User: Which surface of the target does this nanobody cover? The target is a DsrE-like protein, with this sequence: MKLLIRLHTPTEMASYEGCALALTLATFGHEVQLYLDAPVFGFLMQPNSRLQGMIQALELYDMPPAWLPDDVFSGWIAGMLPTDLATQLVLIPEEVNLQVFEQILTF
The starting nanobody is: DVQLQASGGGSVQAGGSLRLSCVASQNISSIPQLGWYRQVPGSQRERVALINRDTTYYAGSVEGRFTISRDNAKNSIYLQMNNLKPEDSAVYYCRAYSYGIYWGQGTQVTVSS

Structure prediction before any mutation:
């Protein structure tokens, strides 16, 4: 199953739960893509937040980098992050067709 | 799907150089991330070098000694490894992210003191 997990709710626990579900689904062999929307960027920027810890771990679980919105602000945020986080984030590619996802789950 | 073919490994004395190559089955110009990872038996695979958009990242242990590059016309990425040390001995894997994670088969690098 090909799934998109969107983090949108501006609470640390919602974004943590979304990431935990993404890792769990990937462990069961699903194709899982994370998308971090602007409301959670405060937690992404917060040192030692649960969200930072989960994003740093994507590579360990052989998961794709998480998407950020393709805009100037998201690019600036990514440019401010340490290497271990920046390597786990990409601006969403322009050619992405969201209809390829069988499910989209928002947290 | 992206198929990746890694080559260029071998044995070399400490202080020597090697160049790893990885050829992709499709045009790499639009691939968001391309990189090299390495693994020794019993350890986790670690990131060595990565091209993310227009930015390159290196592991601290290889910075200044290794250079990642890409040649879009040849659908290839490279890892130039200079001043090699015994602790660089590992199986090196190329990796691409393009709507999914794809790995090459790996190439052995052995550095003897």

Expert: It covers a mostly greasy patch with a few polar points. On the target, helix residues Glu59, Thr83, Ala86 and Thr87 sit beside the strand residues Leu89, Val90 and Leu91. Around them lie Gln33, Trp67 and the loop residues Asp62 to Pro65, Pro93 and Val96. All three of the binder's CDRs take part, and framework residues Tyr37 and Arg47 reach Glu59. Numbering simply runs along each chain, not by an antibody scheme. Structures and outcomes alike are computed: each binding change is a prediction model's judgement of that variant's interface, not a measurement. Each trial starts from the baseline, the best design so far.

User: Trial 1 makes two mutations, Gln33Leu in CDR1 and Tyr99Met in CDR3. What happens?

Expert: In the baseline, binder Gln33 lies against target Pro65 and Val90 and hydrogen-bonds to the backbone of Thr87, while Tyr99 rests on Val96. The pair is predicted to strongly destabilize the complex, so the baseline stays. The model no longer settles on a pose, so no new contacts can be read. One likely factor is that leucine cannot replace glutamine's hydrogen bond, though the trial does not separate the two changes.

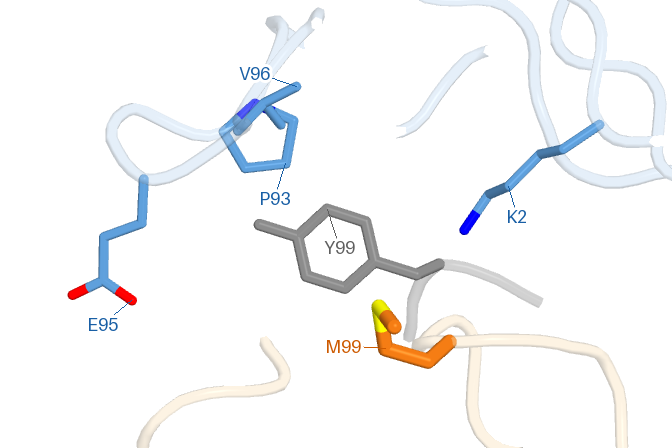
Tyr99Met on the binder, laid onto the earlier pose, with target residues Lys2, Pro93, Glu95 and Val96 (old side chain gray, new one orange, target blue). Dashes in these pictures mark polar contacts in a single prediction; the description keeps to bonds found in a majority of the models.

User: Trial 2 pairs Tyr57Phe in CDR2 with Ile101Leu in CDR3. Both look like modest swaps. Are they?

Expert: Tyr57 sits over target Thr83, Ala86 and Thr87, and Ile101 touches Asp62, Met63 and Pro64. Despite the similar shapes, a large destabilization of the complex is predicted, and the baseline is kept. The binding pose becomes uncertain. Phenylalanine loses only tyrosine's hydroxyl, and leucine is as greasy as isoleucine, so the listed contacts do not explain so large a loss.

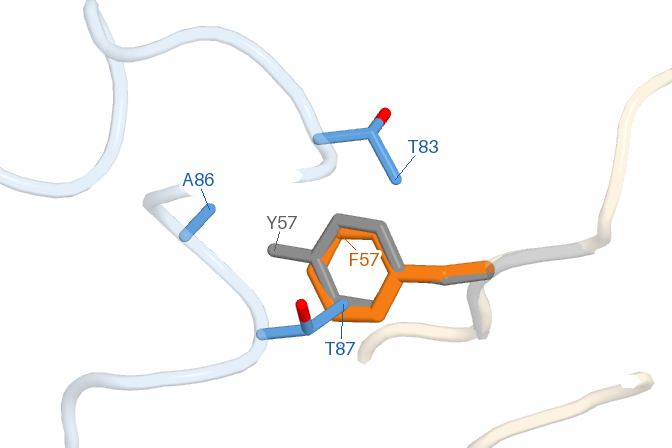
Tyr57Phe on the binder, laid onto the earlier pose, with target residues Thr83, Ala86 and Thr87.

User: Trial 3 changes two CDR2 neighbours, Asn52Met and Arg53Val. What were they doing?

Expert: Asn52 hydrogen-bonds to the backbone of target Ala86 and Leu89, and Arg53 lies along Leu91. Together the mutations are predicted to destabilize the complex severely, leaving the baseline in place. No dependable contacts remain to compare. Methionine cannot make asparagine's hydrogen bonds, which probably contributes; the share due to Arg53Val is unknown.

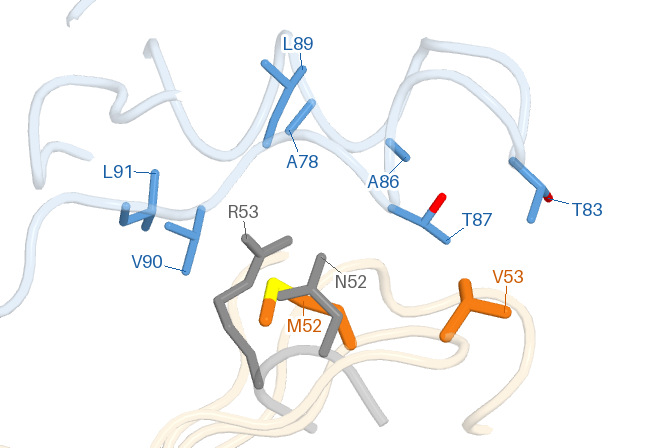
Asn52Met and Arg53Val on the binder, near target residues Ala78, Thr83, Ala86, Thr87, Leu89, Val90 and Leu91.

User: Trial 4 brings in Pro32Lys in CDR1 and Leu50Gln in CDR2. How do these suit the surface?

Expert: Pro32 touches target Pro93, and Leu50 touches Thr87. With both replaced, the complex is predicted to be much less stable, and the baseline does not move. The model gives no trustworthy placement for either new side chain. Both mutations put polarity where a greasy side chain had been, a plausible cause, but the trial cannot say which matters more.

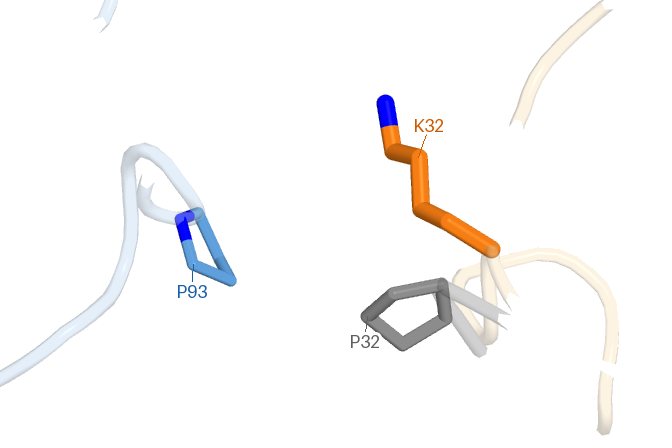
Pro32Lys on the binder, laid onto the earlier pose, with target residue Pro93.

User: Trial 5 puts leucine at two tyrosine positions, Tyr57Leu in CDR2 and Tyr97Leu in CDR3. What is at stake?

Expert: Tyr57 covers target Thr83, Ala86 and Thr87. Tyr97 hydrogen-bonds to target Gln33 and Trp67 while resting on Pro64 and Pro65. The double mutation is predicted to destabilize the complex by a wide margin; the baseline stands. Its pose is too uncertain to yield contacts. Leucine has no hydroxyl, so losing Tyr97's hydrogen bonds is a reasonable suspect.

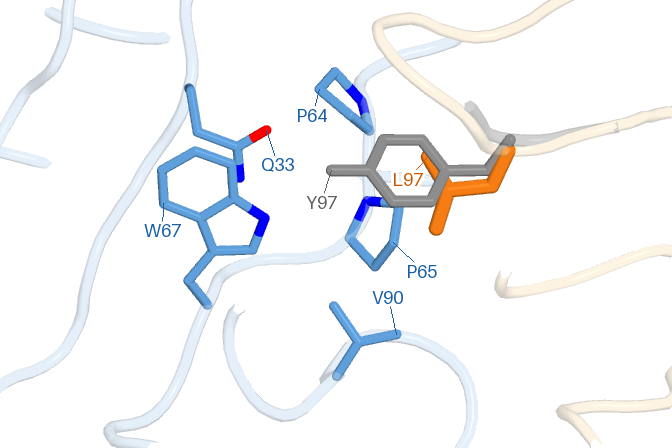
Tyr97Leu on the binder, laid onto the earlier pose, with target residues Gln33, Pro64, Pro65, Trp67 and Val90.

User: Trial 6 keeps Tyr97Leu but uses Tyr57Trp, so position 57 stays aromatic. Does that change the picture?

Expert: The old contacts are the same: Tyr57 on the Thr83, Ala86 and Thr87 patch, Tyr97 at Gln33, Trp67 and the two prolines. Strong destabilization is predicted again, and the baseline holds. The interface is not confidently placed. An aromatic ring at 57 does not rescue the pair, which fits a cost at Tyr97 but does not prove it, since tryptophan is also bulkier.

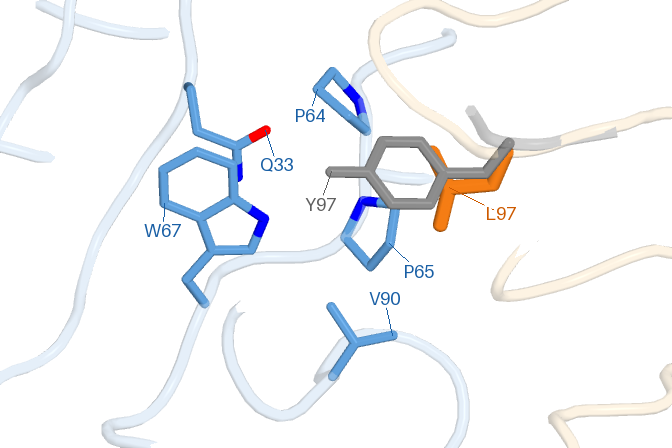
Tyr97Leu on the binder, here paired with Tyr57Trp and laid onto the earlier pose, with target residues Gln33, Pro64, Pro65, Trp67 and Val90.

User: Trial 7 leaves Tyr57 alone and combines Asn52Trp in CDR2 with Tyr97Ile in CDR3. What follows?

Expert: Asn52 holds the backbone of target Ala86 and Leu89, and Tyr97 bonds to Gln33 and Trp67. Swapping both for greasy residues is predicted to destabilize the complex greatly, so the baseline is unchanged. The new side chains have no reliable position. Neither can restore the full set of hydrogen bonds, the likeliest reason on offer.

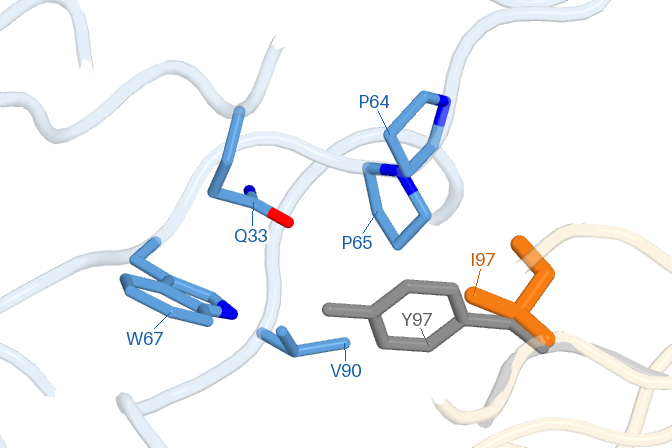
Tyr97Ile on the binder, laid onto the earlier pose, with target residues Gln33, Pro64, Pro65, Trp67 and Val90.

User: Trial 8 moves to Thr56Ile in CDR2 and Ser98Tyr in CDR3. Do those residues touch the target?

Expert: Neither Thr56 nor Ser98 has a steady contact with it. Even so, the pair is predicted to stabilize the complex, and both mutations are carried into a new baseline. Ile56 and Tyr98 make no steady contact either, so the contacts do not explain the gain or show which mutation supplies it.

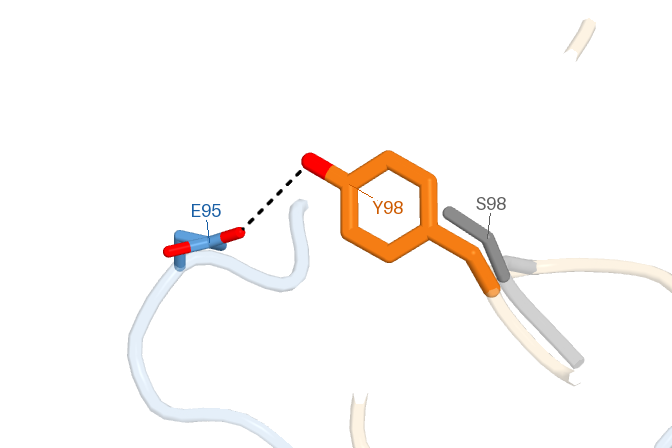
Ser98Tyr on the binder, with target residue Glu95 nearby.

User: From that new baseline, trial 9 makes two small CDR1 changes, Ile28Val and Ser30Thr. Any effect?

Expert: Ile28 and Ser30 both lack steady target contacts. The mutations are predicted to leave the complex's stability about the same, and they are not carried forward. Val28 and Thr30 also stay clear of the target, which fits the flat result.

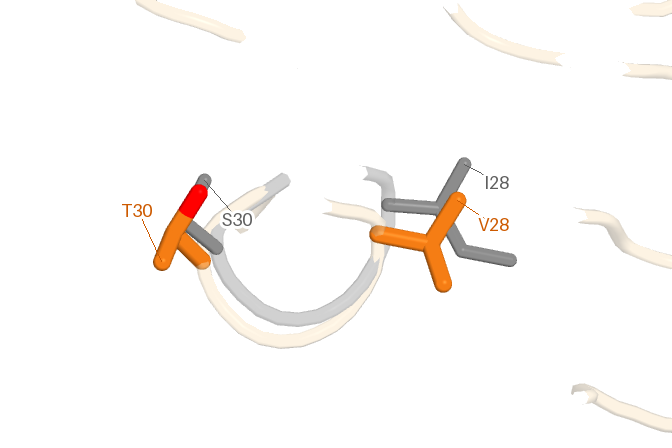
Ser30Thr and Ile28Val on the binder, with no target residue close enough to be drawn.

User: Trial 10 tries Asn52Phe in CDR2 with Tyr97Leu in CDR3. What does it add?

Expert: In the current baseline, Asn52 still bonds to the backbone of target Ala86 and Leu89, and Tyr97 to Gln33 and Trp67. The combination is predicted to be heavily destabilizing; the baseline remains. Again the modelled pose is lost. Phenylalanine and leucine lack the polar groups they replace, so missing hydrogen bonds are a fair inference.

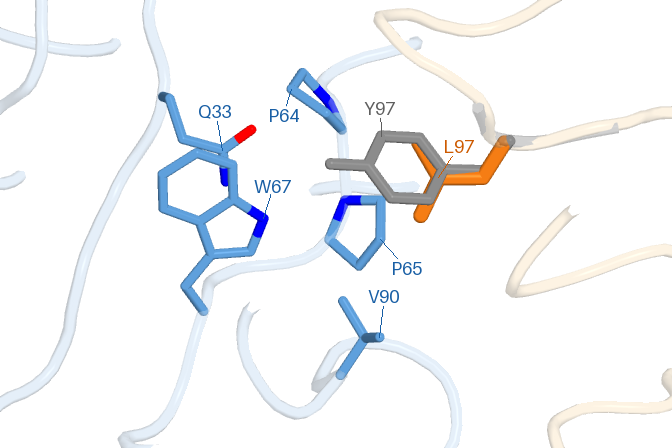
Tyr97Leu on the binder, here paired with Asn52Phe and laid onto the earlier pose, with target residues Gln33, Pro64, Pro65, Trp67 and Val90.

User: Trial 11 returns to Ile28Val, now alongside Pro32Leu in CDR1. What is Pro32 doing at this point?

Expert: It only grazes target Val90 and Pro93, and Ile28 has no steady contact. This pair is predicted to stabilize the complex by a large margin, and both mutations join the baseline. Leu32 now sits firmly against Pro93. Elsewhere, Arg53 gains contact with Val90 and a hydrogen bond to the backbone of Leu91, and Tyr99 reaches Trp67. Ile28Val made no clear difference in trial 9, so Pro32Leu is the likelier source, perhaps because leucine offers a larger greasy side chain.

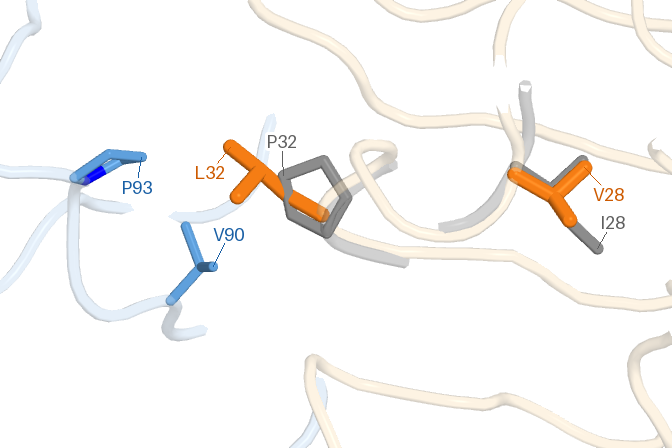
Pro32Leu and Ile28Val on the binder, with target residues Val90 and Pro93.

User: On the updated baseline, trial 12 tests Gln33Thr in CDR1 and Tyr99Pro in CDR3. How do they fare?

Expert: Gln33 touches target Pro65 and bonds to the backbone of Thr87; Tyr99 rests on Trp67 and Val96. Replacing both is predicted to destabilize the complex sharply, and the baseline is retained. No settled pose emerges. Threonine is polar but shorter than glutamine, and proline lacks an aromatic ring, so either loss could contribute.

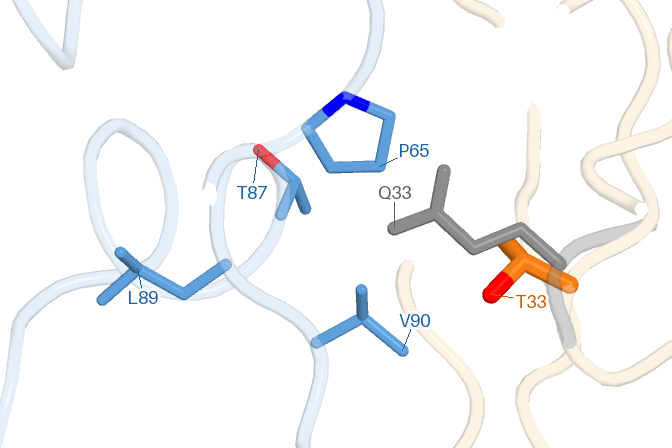
Gln33Thr on the binder, laid onto the earlier pose, with target residues Pro65, Thr87, Leu89 and Val90.

User: Trial 13 uses Tyr57Thr in CDR2 with Tyr97Leu in CDR3. Can a small polar residue serve at 57?

Expert: Tyr57 still covers target Thr83, Ala86 and Thr87, and Tyr97 keeps its bonds to Gln33 and Trp67. The double mutation is predicted to cost the complex much of its stability, so the baseline stays put. Its contacts cannot be read with confidence. Threonine is far smaller than tyrosine, but Tyr97Leu is present too, so position 57 is not tested alone.

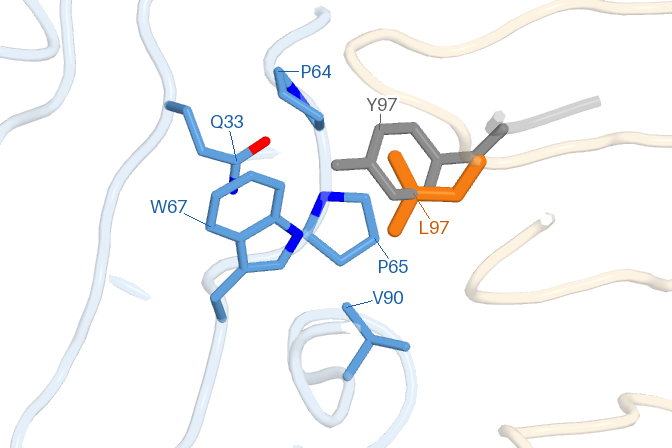
Tyr97Leu on the binder, here paired with Tyr57Thr, near target residues Gln33, Pro64, Pro65, Trp67 and Val90.

User: Trial 14 changes two CDR3 tyrosines, Tyr97Lys and Tyr99Met. What does a charge do here?

Expert: Tyr97 bonds to target Gln33 and Trp67 and lies on Pro64 and Pro65, while Tyr99 meets Trp67 and Val96. Major destabilization is predicted, and the baseline is not replaced. The pose is no longer dependable. Lysine is polar but brings a charge and no ring, a poor match for the prolines; Tyr99Met may also contribute.

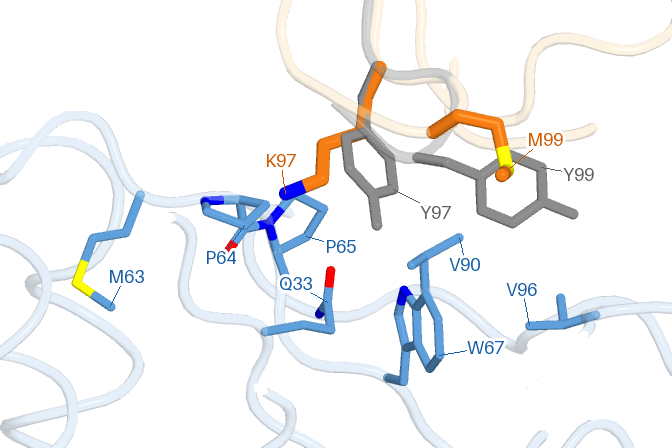
Tyr97Lys and Tyr99Met on the binder, laid onto the earlier pose, with target residues Gln33, Met63, Pro64, Pro65, Trp67, Val90 and Val96.

User: Trial 15 pairs Asn52Thr in CDR2 with Ile101Gly in CDR3. What is being given up?

Expert: Asn52 supplies hydrogen bonds to the backbone of target Ala86 and Leu89, and Ile101 covers Met63 and Pro64. The mutations are predicted to destabilize the complex strongly; the baseline survives. The model offers no firm pose. Glycine removes the whole greasy side chain at 101, and threonine lacks asparagine's amide, so both may matter.

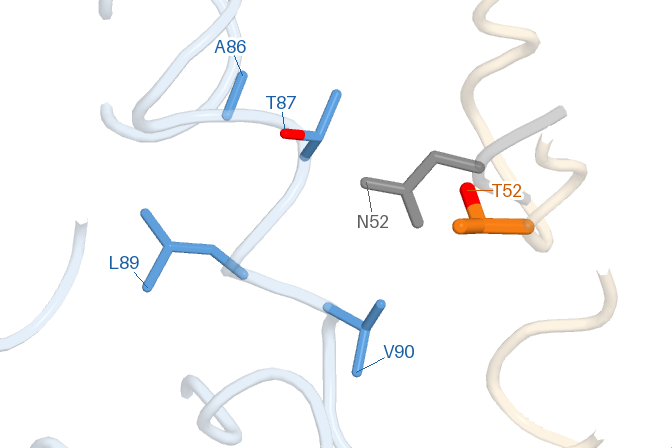
Asn52Thr on the binder, with target residues Ala86, Thr87, Leu89 and Val90.

User: Trial 16 makes Tyr97Phe, which keeps the ring, together with Tyr99Asn. Is the ring enough?

Expert: Tyr97 has both its hydrogen bonds to target Gln33 and Trp67 and its contact with Pro64 and Pro65; Tyr99 touches Trp67 and Val96. The pair is predicted to be strongly destabilizing, and the baseline is kept. No reliable contacts replace the old ones. Phenylalanine lacks the hydroxyl, consistent with a need for those hydrogen bonds, but Tyr99Asn also removes a ring.

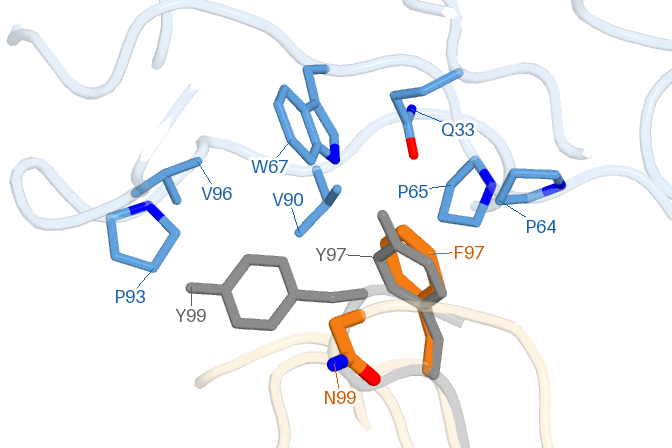
Tyr97Phe and Tyr99Asn on the binder, laid onto the earlier pose, with target residues Gln33, Pro64, Pro65, Trp67, Val90, Pro93 and Val96.

User: Which design is best overall?

Expert: The baseline set in trial 11, carrying Ile28Val, Pro32Leu, Thr56Ile and Ser98Tyr: DVQLQASGGGSVQAGGSLRLSCVASQNVSSILQLGWYRQVPGSQRERVALINRDTIYYAGSVEGRFTISRDNAKNSIYLQMNNLKPEDSAVYYCRAYYYGIYWGQGTQVTVSS
It is predicted to be far more stable in complex than the start, with a moderately confident interface. Arg53 now also forms a salt bridge with target Asp70. Whether it truly binds is unknown.

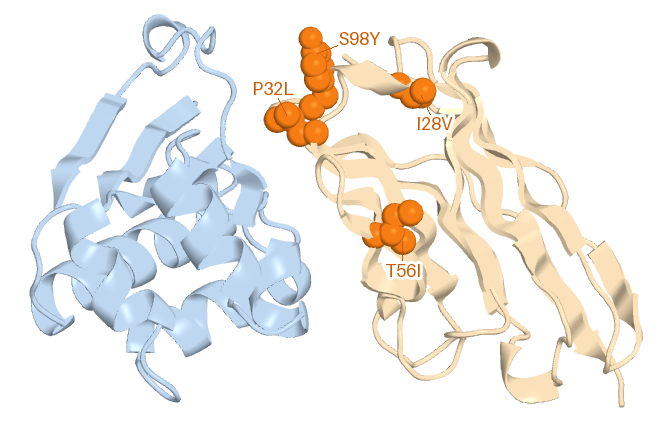
The whole final complex, target pale blue and binder pale orange, with the changed side chains, Val28, Leu32, Ile56 and Tyr98, as orange spheres.

User: So what does this target want from a binder?

Expert: The predictions favor greasy contact combined with well-placed hydrogen bonds. At 32, they favor leucine against target Pro93, while lysine fails in company with Leu50Gln. At 97, they favor tyrosine: leucine, isoleucine, lysine and phenylalanine all fail, always with a partner mutation, and none offers both ring and hydroxyl. At 52, asparagine suits the backbone of Ala86 and Leu89; methionine, tryptophan, phenylalanine and threonine all fail in pairs. Gln33 looks similarly hard to replace.

Keeping tyrosine at 57 and 99 and isoleucine at 101 is the safer choice, though no trial isolates them. Arg53 is worth keeping for its contacts with Asp70, Val90 and Leu91, and untouched Arg47 and Tyr37 for theirs with Glu59. What to avoid is swapping the polar anchors for greasy residues, or placing a charge against the prolines. Positions beside the interface, such as 56 and 98, can still help, even when the contacts do not show why.